# A nanobody against muconolactone delta-isomerase

The target is muconolactone delta-isomerase from Actinomycetes, an enzyme of aromatic compound breakdown.

Target sequence: MRMVMTMQMETEAANRAIADGSLATVMDSMMERVNPEAVYYTTRDGMRTAYVFFELNEPAQMMDVAEPLFVGLKAKIDFAPAMTPDDVRQGMSRLSKR

Starting nanobody: QVQLVETGGGLVQAGGSLRLSCAASGNLDNLLARGWYRQAPGKQRELVAAIYVNGLTLYADSVQGRFTISRDNAKNAVYLQMNSLTPEDTAVYFCNAKFIIPGIPFGLPRYWGQGTQVTVSS

Structure prediction before any mutation:
């Protein structure tokens, strides 16, 4: 199932993690575990934010992705399913068969 | 800037072992991680193992328990011990090195070796 993960960090926590290299380590290791289809960096709520789009094969993989971010970066994490235009069309087709 | 040289590839029978070595030369300041990747014919390059400067290691699920990454900081070398090899492990194996740019947390530079062939016969 395609997912979007939103990751945010408090400004001072992010500043420290950049300066000591832990942000680079935790992010690179997460990227290698997840092999996401896309990653976007922006700001939201005044905080550095990453949107990570990836394939979730089972619910337990959420812990594999999130726990290093929680522990290593004290990150705020949200997960949601993500749909392409084709997924939306497929969903609408199923509704029209009812 | 950084040169990586793989050695230790070759032909081995199934169930056998190989040890790959990757020597690094040049400027290794701000090293983040060293790793091994492989590419079989018709497949995408995939991670095999990585070791970070803080000691964190990662392994692909398909090699967990059979392969071990290690390093010798004095020689600027990393090793991949490959045990219980199967024909599915046949690929070109590449080492890499990833670096931090101070103050820049993303888009980090990486360098690749030329690759070494590993062939596992049944």
């Amino acid at each position: 199932m395609r997912m979007v993960m939103t990751m945010q960090m408090e400004t001072e926590a992010a500043n420290r993690a950049i300066a000591d290299g832990s942000l680079a380590t935790v992010m690179d290791s997460m990227m290698e575990r997840v092999n996401p289809e896309a990653v976007y960096y922006t700001t939201r709520d005044g905080m550095r934010t990453a949107y990570v789009f990836f394939e979730l094969n089972e619910p337990a993989q959420m812990m594999d992705v999130a726990e290093p971010l929680f522990v290593g970066l004290k990150a705020k994490i949200d997960f949601a399913p993500a749909m392409t235009p084709d997924d939306v069309r497929q969903g609408m087709s199923r509704l029209s068969k009812r | 800037q950084v040169q990586l040289v793989e050695t230790g590839g070759g032909l081995v029978q199934a169930g056998g072992s190989l040890r790959l070595s990757c020597a690094a030369s040049g400027n290794l300041d701000n090293l983040l991680a060293r790793g091994w990747y492989r590419q079989a014919p018709g497949k995408q390059r995939e991670l095999v193992a990585a070791i970070y400067v803080n000691g964190l290691t990662l392994y692909a699920d398909s090699v967990q328990g059979r392969f071990t990454i290690s390093r010798d900081n004095a020689k600027n070398a990393v090793y991949l011990q490959m045990n219980s090899l199967t024909p599915e492990d046949t690929a070109v194996y590449f080492c890499n090195a990833k670096f931090i740019i101070p103050g820049i947390p993303f888009g980090l530079p990486r360098y690749w070796g030329q690759g070494t062939q590993v062939t596992v016969s049944s």

The site is largely helical, with Leu23, Ala24, Thr25 and Ser29 lying beside the charged Asp28, Glu32 and Arg33. Gly21 in a loop and Met9, Tyr41 and Arg48 in strands complete it. All structures and effects on binding here are a prediction model's estimates, not measurements.

Numbering runs sequentially along each chain, without antibody conventions. Mutations are always in the nanobody, and each candidate is compared with the parent sequence, the best design so far.

1. Leu28Thr, Asp29Gly, Lys98Arg and Pro102Gly together lower predicted affinity sharply, and the model cannot place the nanobody reliably. Of these residues only Lys98, in CDR3, has steady contacts in the parent, forming salt bridges to the target's Asp28 and Glu32. Arginine keeps the charge but may fit less well, and the new glycines could loosen CDR1 and CDR3.

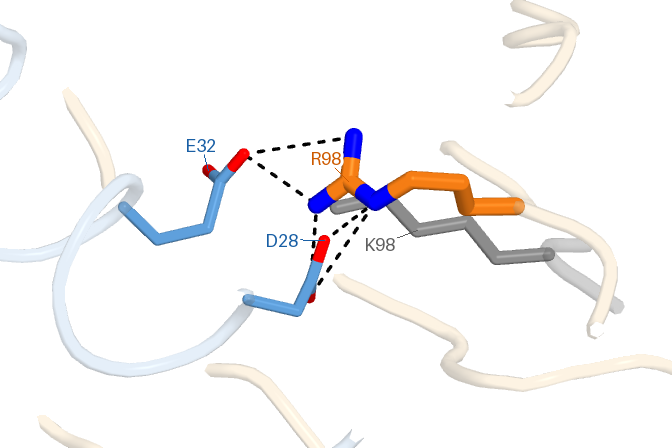
Lys98Arg near Asp28 and Glu32, with the old side chain gray, the new one orange and target residues blue. Dashes in these pictures mark polar contacts in a single prediction; the description keeps to bonds found in a majority of the models.

2. With Leu32Tyr, Tyr52Phe, Pro105Leu and Leu108Glu, the candidate ranks far lower and has no dependable pose. The parent's Tyr52, in CDR2, lies against the target's Thr25, Asp28 and Ser29, hydrogen bonding to Asp28 and the Ser29 backbone. Phenylalanine lacks its hydroxyl, one plausible cause among several.

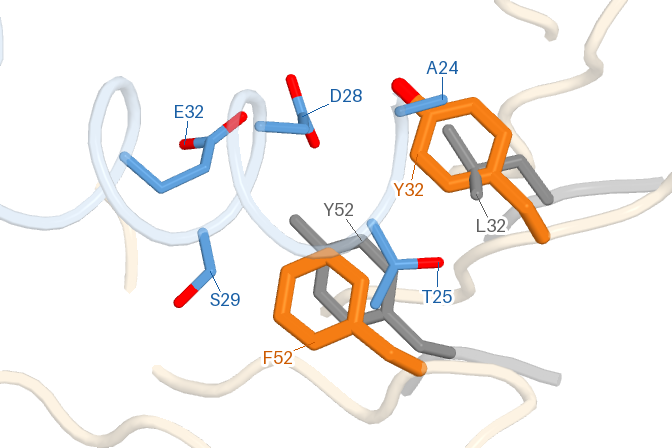
Tyr52Phe and Leu32Tyr with target Ala24, Thr25, Asp28, Ser29 and Glu32.

3. Asn54Arg with Lys98Gly is much less likely to bind, by the model, and its orientation is uncertain. Asn54 only grazes the target's Thr25, so the likelier cost is removing the lysine that pairs with the target's acids.

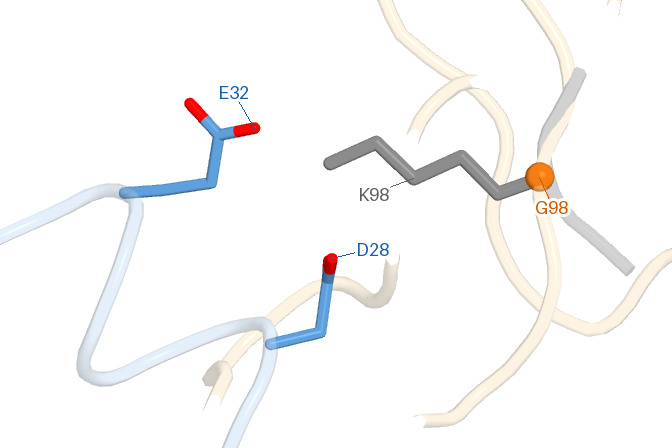
Lys98Gly overlaid on the parent pose, by target Asp28 and Glu32.

4. The CDR2 pair Tyr52Asn and Leu56Phe is predicted to destabilize the complex greatly, leaving no clear binding mode. Asparagine can hydrogen bond but lacks tyrosine's reach and broad ring. Phenylalanine adds bulk where Leu56 just brushes the target's Thr25 and Ser29.

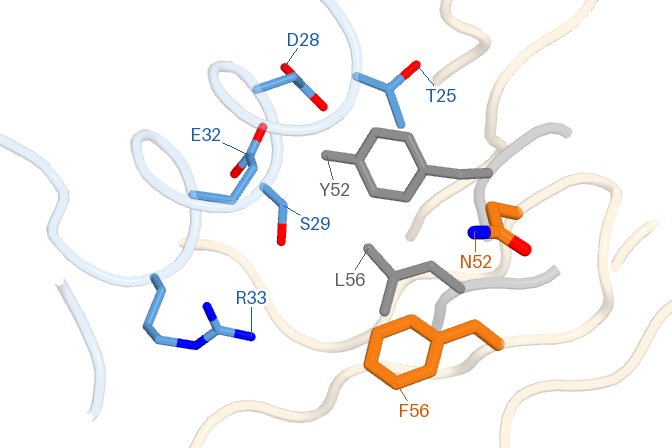
Tyr52Asn and Leu56Phe beside target Thr25, Asp28 and Ser29.

5. Predicted affinity falls steeply with Leu56Pro, Leu58Lys, Ile100Leu and Gly103Pro, and the pose becomes unreliable. Leu58 of CDR2 rests on the target's Ser29, Glu32 and Arg33, where lysine could be repelled by the arginine. The prolines may also distort their loops.

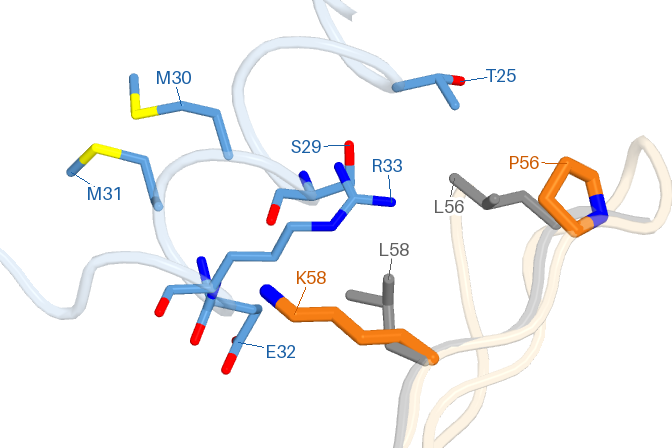
Leu58Lys and Leu56Pro overlaid on the parent pose, near target Ser29, Glu32 and Arg33.

6. Leu32Ala and Leu58Trp are expected to reduce affinity greatly, with no trustworthy complex emerging. In the parent, Leu32 of CDR1 covers the target's Ala24, Thr25 and Asp28. Alanine probably leaves a gap there, while tryptophan may crowd the helix at position 58.

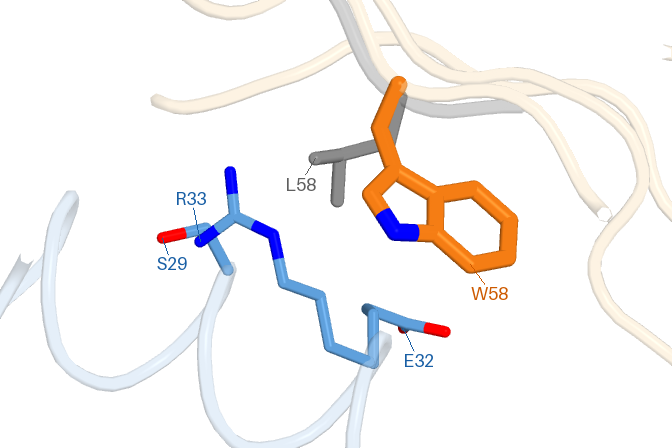
Leu58Trp overlaid on the parent pose, facing target Ser29, Glu32 and Arg33.

7. Val53Thr, Leu56Glu, Ile100Leu and Gly107Glu leave the ranking about level, and the parent is kept. Leu100 sits more firmly on the target's Ala24, and the nanobody's Leu108 gains contact with Asp28. Glu56 only skims Thr25, while positions 53 and 107 remain uninvolved, which may explain the tolerance.

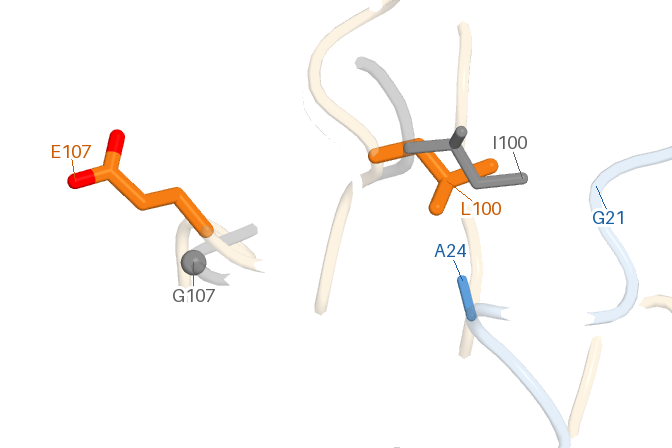
Ile100Leu and Gly107Glu, shown with target Gly21 and Ala24.

8. A candidate carrying Leu32Phe, Lys98Arg, Ile104Ser and Pro109Glu ranks far lower and cannot be positioned with confidence. Ile104 and Pro109 have no lasting contacts to lose. Suspicion falls on positions 32 and 98, where larger side chains replace residues that meet the target's Asp28.

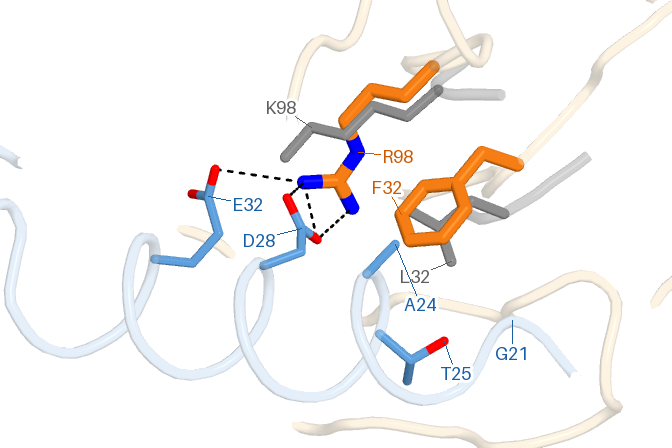
Leu32Phe and Lys98Arg around target Ala24, Thr25, Asp28 and Glu32.

9. Leu58Ala with Leu108Met causes a large drop in predicted affinity and an unresolved pose. Leu108, in CDR3, scarcely reaches the target's Ala24, so trimming Leu58 away from Ser29, Glu32 and Arg33 seems the greater loss.

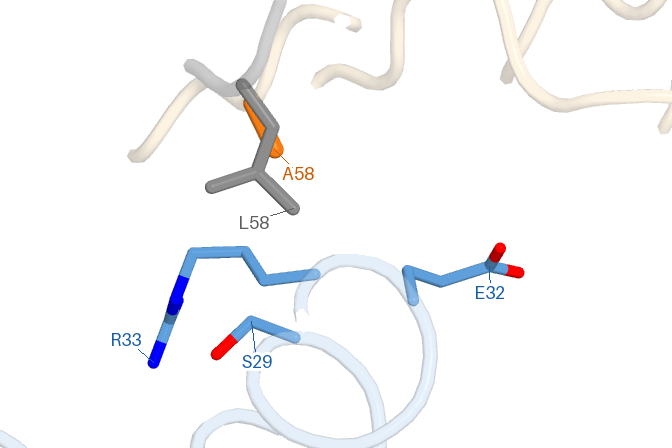
Leu58Ala opposite target Ser29, Glu32 and Arg33.

10. Ile100Lys and Pro105Trp, both in CDR3, are predicted to stabilize the complex, and this candidate becomes the parent sequence. Pro105 lies against the target's Ile18 and Leu23, whereas tryptophan spreads over Leu23, Ala24, Met27 and Tyr41. Lys100, like isoleucine, only brushes Gly21 and Ala24. Wider hydrophobic coverage is the likely benefit, although neither mutation is tested alone.

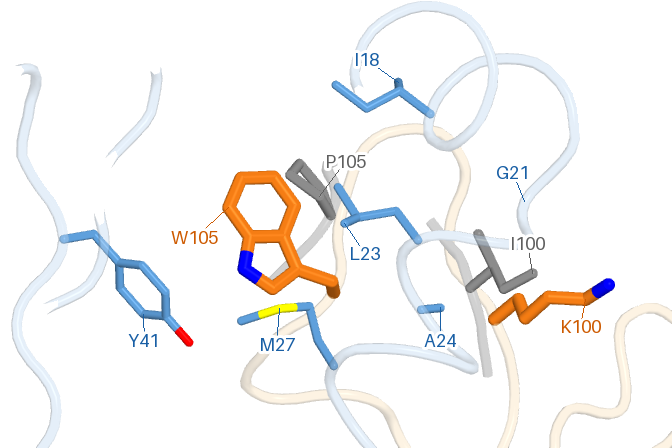
Pro105Trp and Ile100Lys among target Ile18, Gly21, Leu23, Ala24, Met27 and Tyr41.

11. Leu32Ile, Tyr52Trp, Lys98Tyr and Leu108Phe make binding far less likely, by the model, which finds no convincing arrangement. The parent's Leu32, Tyr52 and Lys98 all meet the target's Asp28. Tyrosine at 98 cannot form salt bridges, and tryptophan at 52 presents a different hydrogen-bonding geometry.

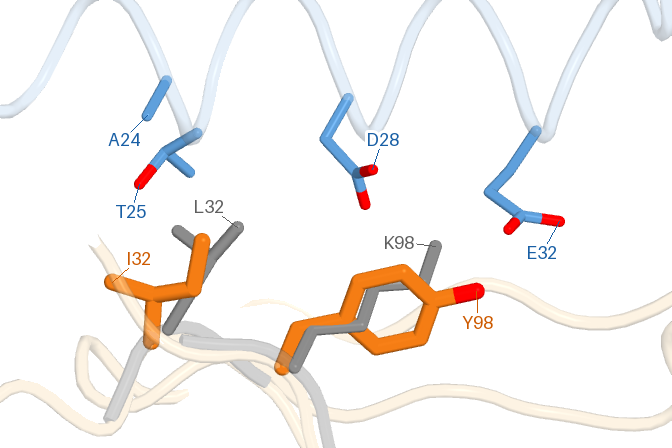
Lys98Tyr and Leu32Ile overlaid on the parent pose, by target Ala24, Thr25, Asp28 and Glu32.

12. Combining Leu56Met, Lys98Arg, Gly103Trp and Trp105Phe is expected to reduce affinity severely, and the placement is doubtful. Besides replacing Lys98, it shrinks the ring covering the target's Leu23, Ala24, Met27 and Tyr41. It also puts a bulky residue where glycine grazes Ile18.

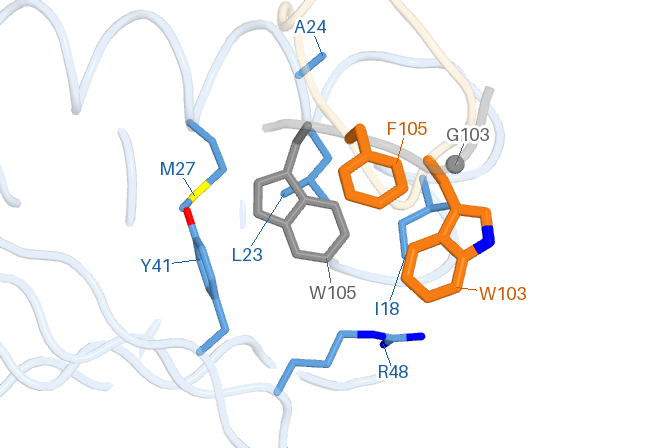
Trp105Phe and Gly103Trp overlaid on the parent pose, near target Ile18, Leu23, Met27 and Tyr41.

13. With Leu56Glu, Ile104Arg, Trp105Pro and Phe106Tyr, predicted affinity falls a long way. Pro105 keeps none of tryptophan's contacts, and Arg104 loses a light touch on the target's Ala24. Tyr106 settles on Met27 and Tyr41, where phenylalanine only skims Tyr41, but this apparently does not compensate.

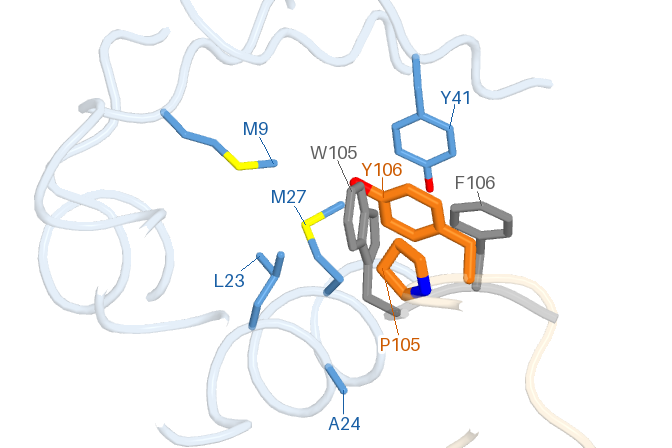
Trp105Pro and Phe106Tyr with target Leu23, Ala24, Met27 and Tyr41.

14. Leu32Ile with Gly103Asn ranks lower. Isoleucine retains the target's Ala24 and Asp28 but loses Thr25, perhaps because it branches closer to the backbone. Asn103 brushes Ile18 as glycine does, though it may restrict the loop.

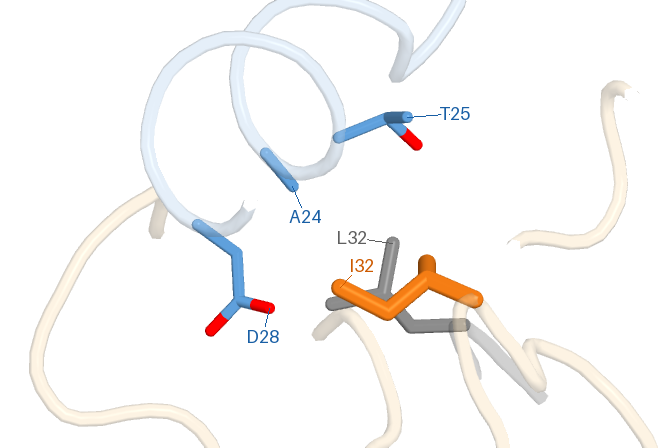
Leu32Ile against target Ala24, Thr25 and Asp28.

15. Leu32Phe, Leu56Ile, Phe106Tyr and Leu108Ile are predicted to destabilize the complex markedly. Phe32 also loses the target's Thr25, although Ile56 now rests on it. Tyr106 shifts to Asp28, Ile108 has no steady contact, and Trp105 leaves Met27. The nanobody's Asp61 gains a salt bridge to Arg33 but lies near the like-charged target Asp64, and together these shifts suggest a less favorable seating.

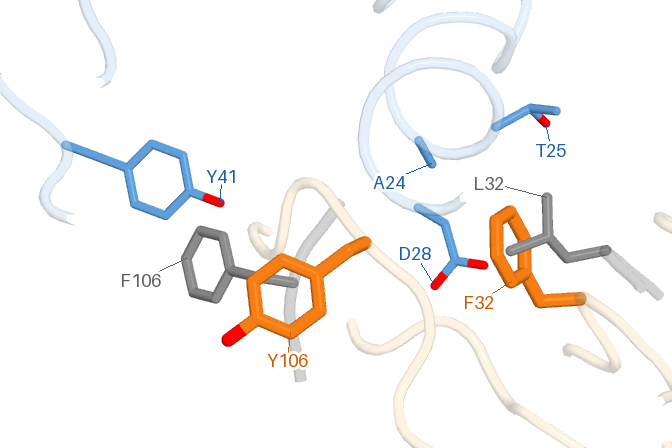
Leu32Phe and Phe106Tyr with target Ala24, Thr25, Asp28 and Tyr41.

16. The candidate with Tyr52Thr, Leu56Phe, Lys98Arg and Phe106Tyr is much less likely to bind, by the model, and lacks a credible pose. Threonine is probably too short to reproduce Tyr52's bonds to the target's Asp28 and Ser29, and the neighboring salt bridges lose their lysine too.

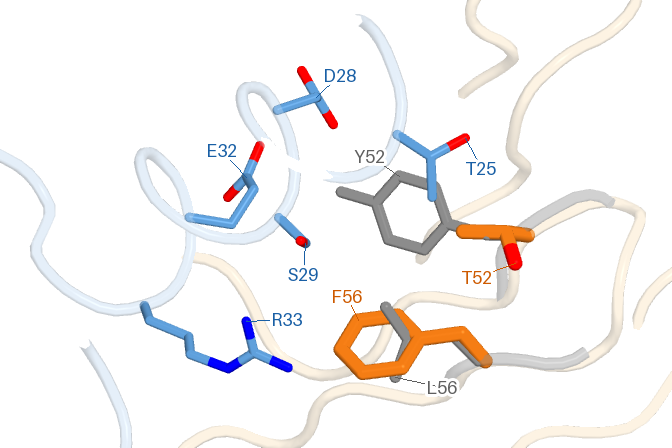
Tyr52Thr and Leu56Phe overlaid on the parent pose, beside target Thr25, Asp28 and Ser29.

17. Trp105Pro, Phe106Tyr, Gly107Glu and Pro109Glu raise predicted affinity, giving a new parent sequence. Pro105 only grazes the target's Leu23, but Tyr106 now lies on Met9 and Tyr41. The nanobody's Lys100 settles on Ala24, Leu108 meets Asp28, and Arg110 forms a salt bridge to Asp28. Neither glutamate contacts the target steadily, so they may act by reshaping CDR3. Candidate 13 shares the mutations at 105 and 106, showing that their value depends on context.

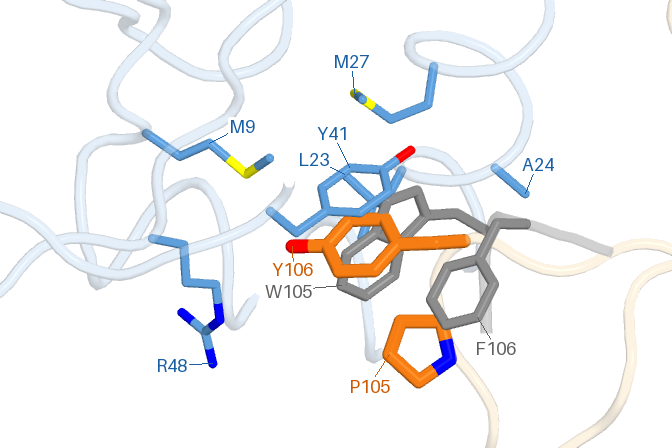
Trp105Pro and Phe106Tyr near target Met9, Leu23, Met27 and Tyr41.

18. Tyr52Asp with Tyr106Trp ranks far lower, with no reliable docking geometry. Aspartate removes the ring at 52 and would bring negative charge near the target's Asp28. Tryptophan may also fit poorly where Tyr106 meets Met9 and Tyr41.

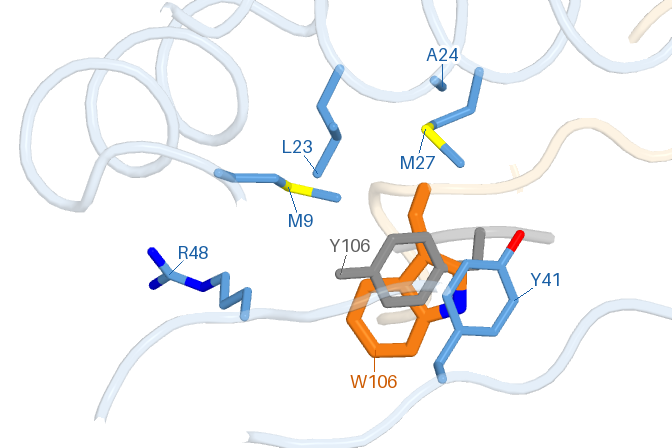
Tyr106Trp by target Met9 and Tyr41.

The best design is candidate 17, which ranks far above the start and has a confidently predicted interface. It carries Ile100Lys, Phe106Tyr, Gly107Glu and Pro109Glu, with proline restored at 105.

Final nanobody: QVQLVETGGGLVQAGGSLRLSCAASGNLDNLLARGWYRQAPGKQRELVAAIYVNGLTLYADSVQGRFTISRDNAKNAVYLQMNSLTPEDTAVYFCNAKFKIPGIPYELERYWGQGTQVTVSS

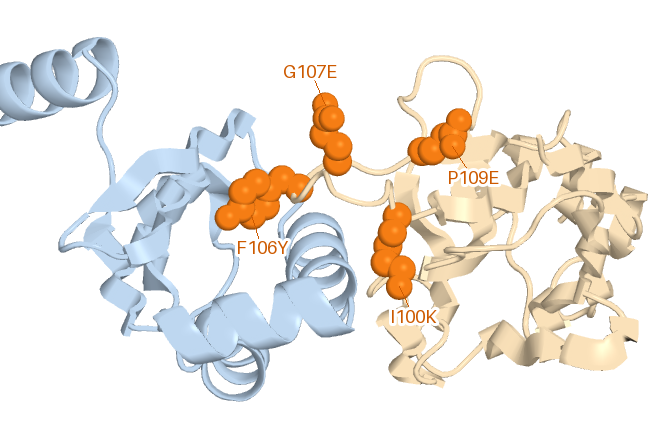
The final complex, with the target pale blue, the nanobody pale orange and side chains differing from the start as orange spheres.

The predictions favor a binder organized around the target's Asp28 and Glu32. Lys98 pairs with both, Arg110 adds a positive charge at Asp28, and the hydrogen-bonding rings of Tyr52 and framework Tyr37 engage Asp28 and Glu32 respectively. Leucines at 32, 58 and 108 supply medium-sized nonpolar side chains along the helix. CDR3 benefits from an aromatic residue reaching the target's Tyr41, either Trp105 or, in the best design, Tyr106, accompanied by Lys100 against Ala24.

The predictions disfavor replacing Leu32, Tyr52, Leu58 or Lys98, even with close relatives. Every candidate that does so ranks lower, though each carries other mutations that may share the blame. Acidic side chains appear acceptable at the peripheral positions 56, 107 and 109, but are best kept from facing the target's Asp28.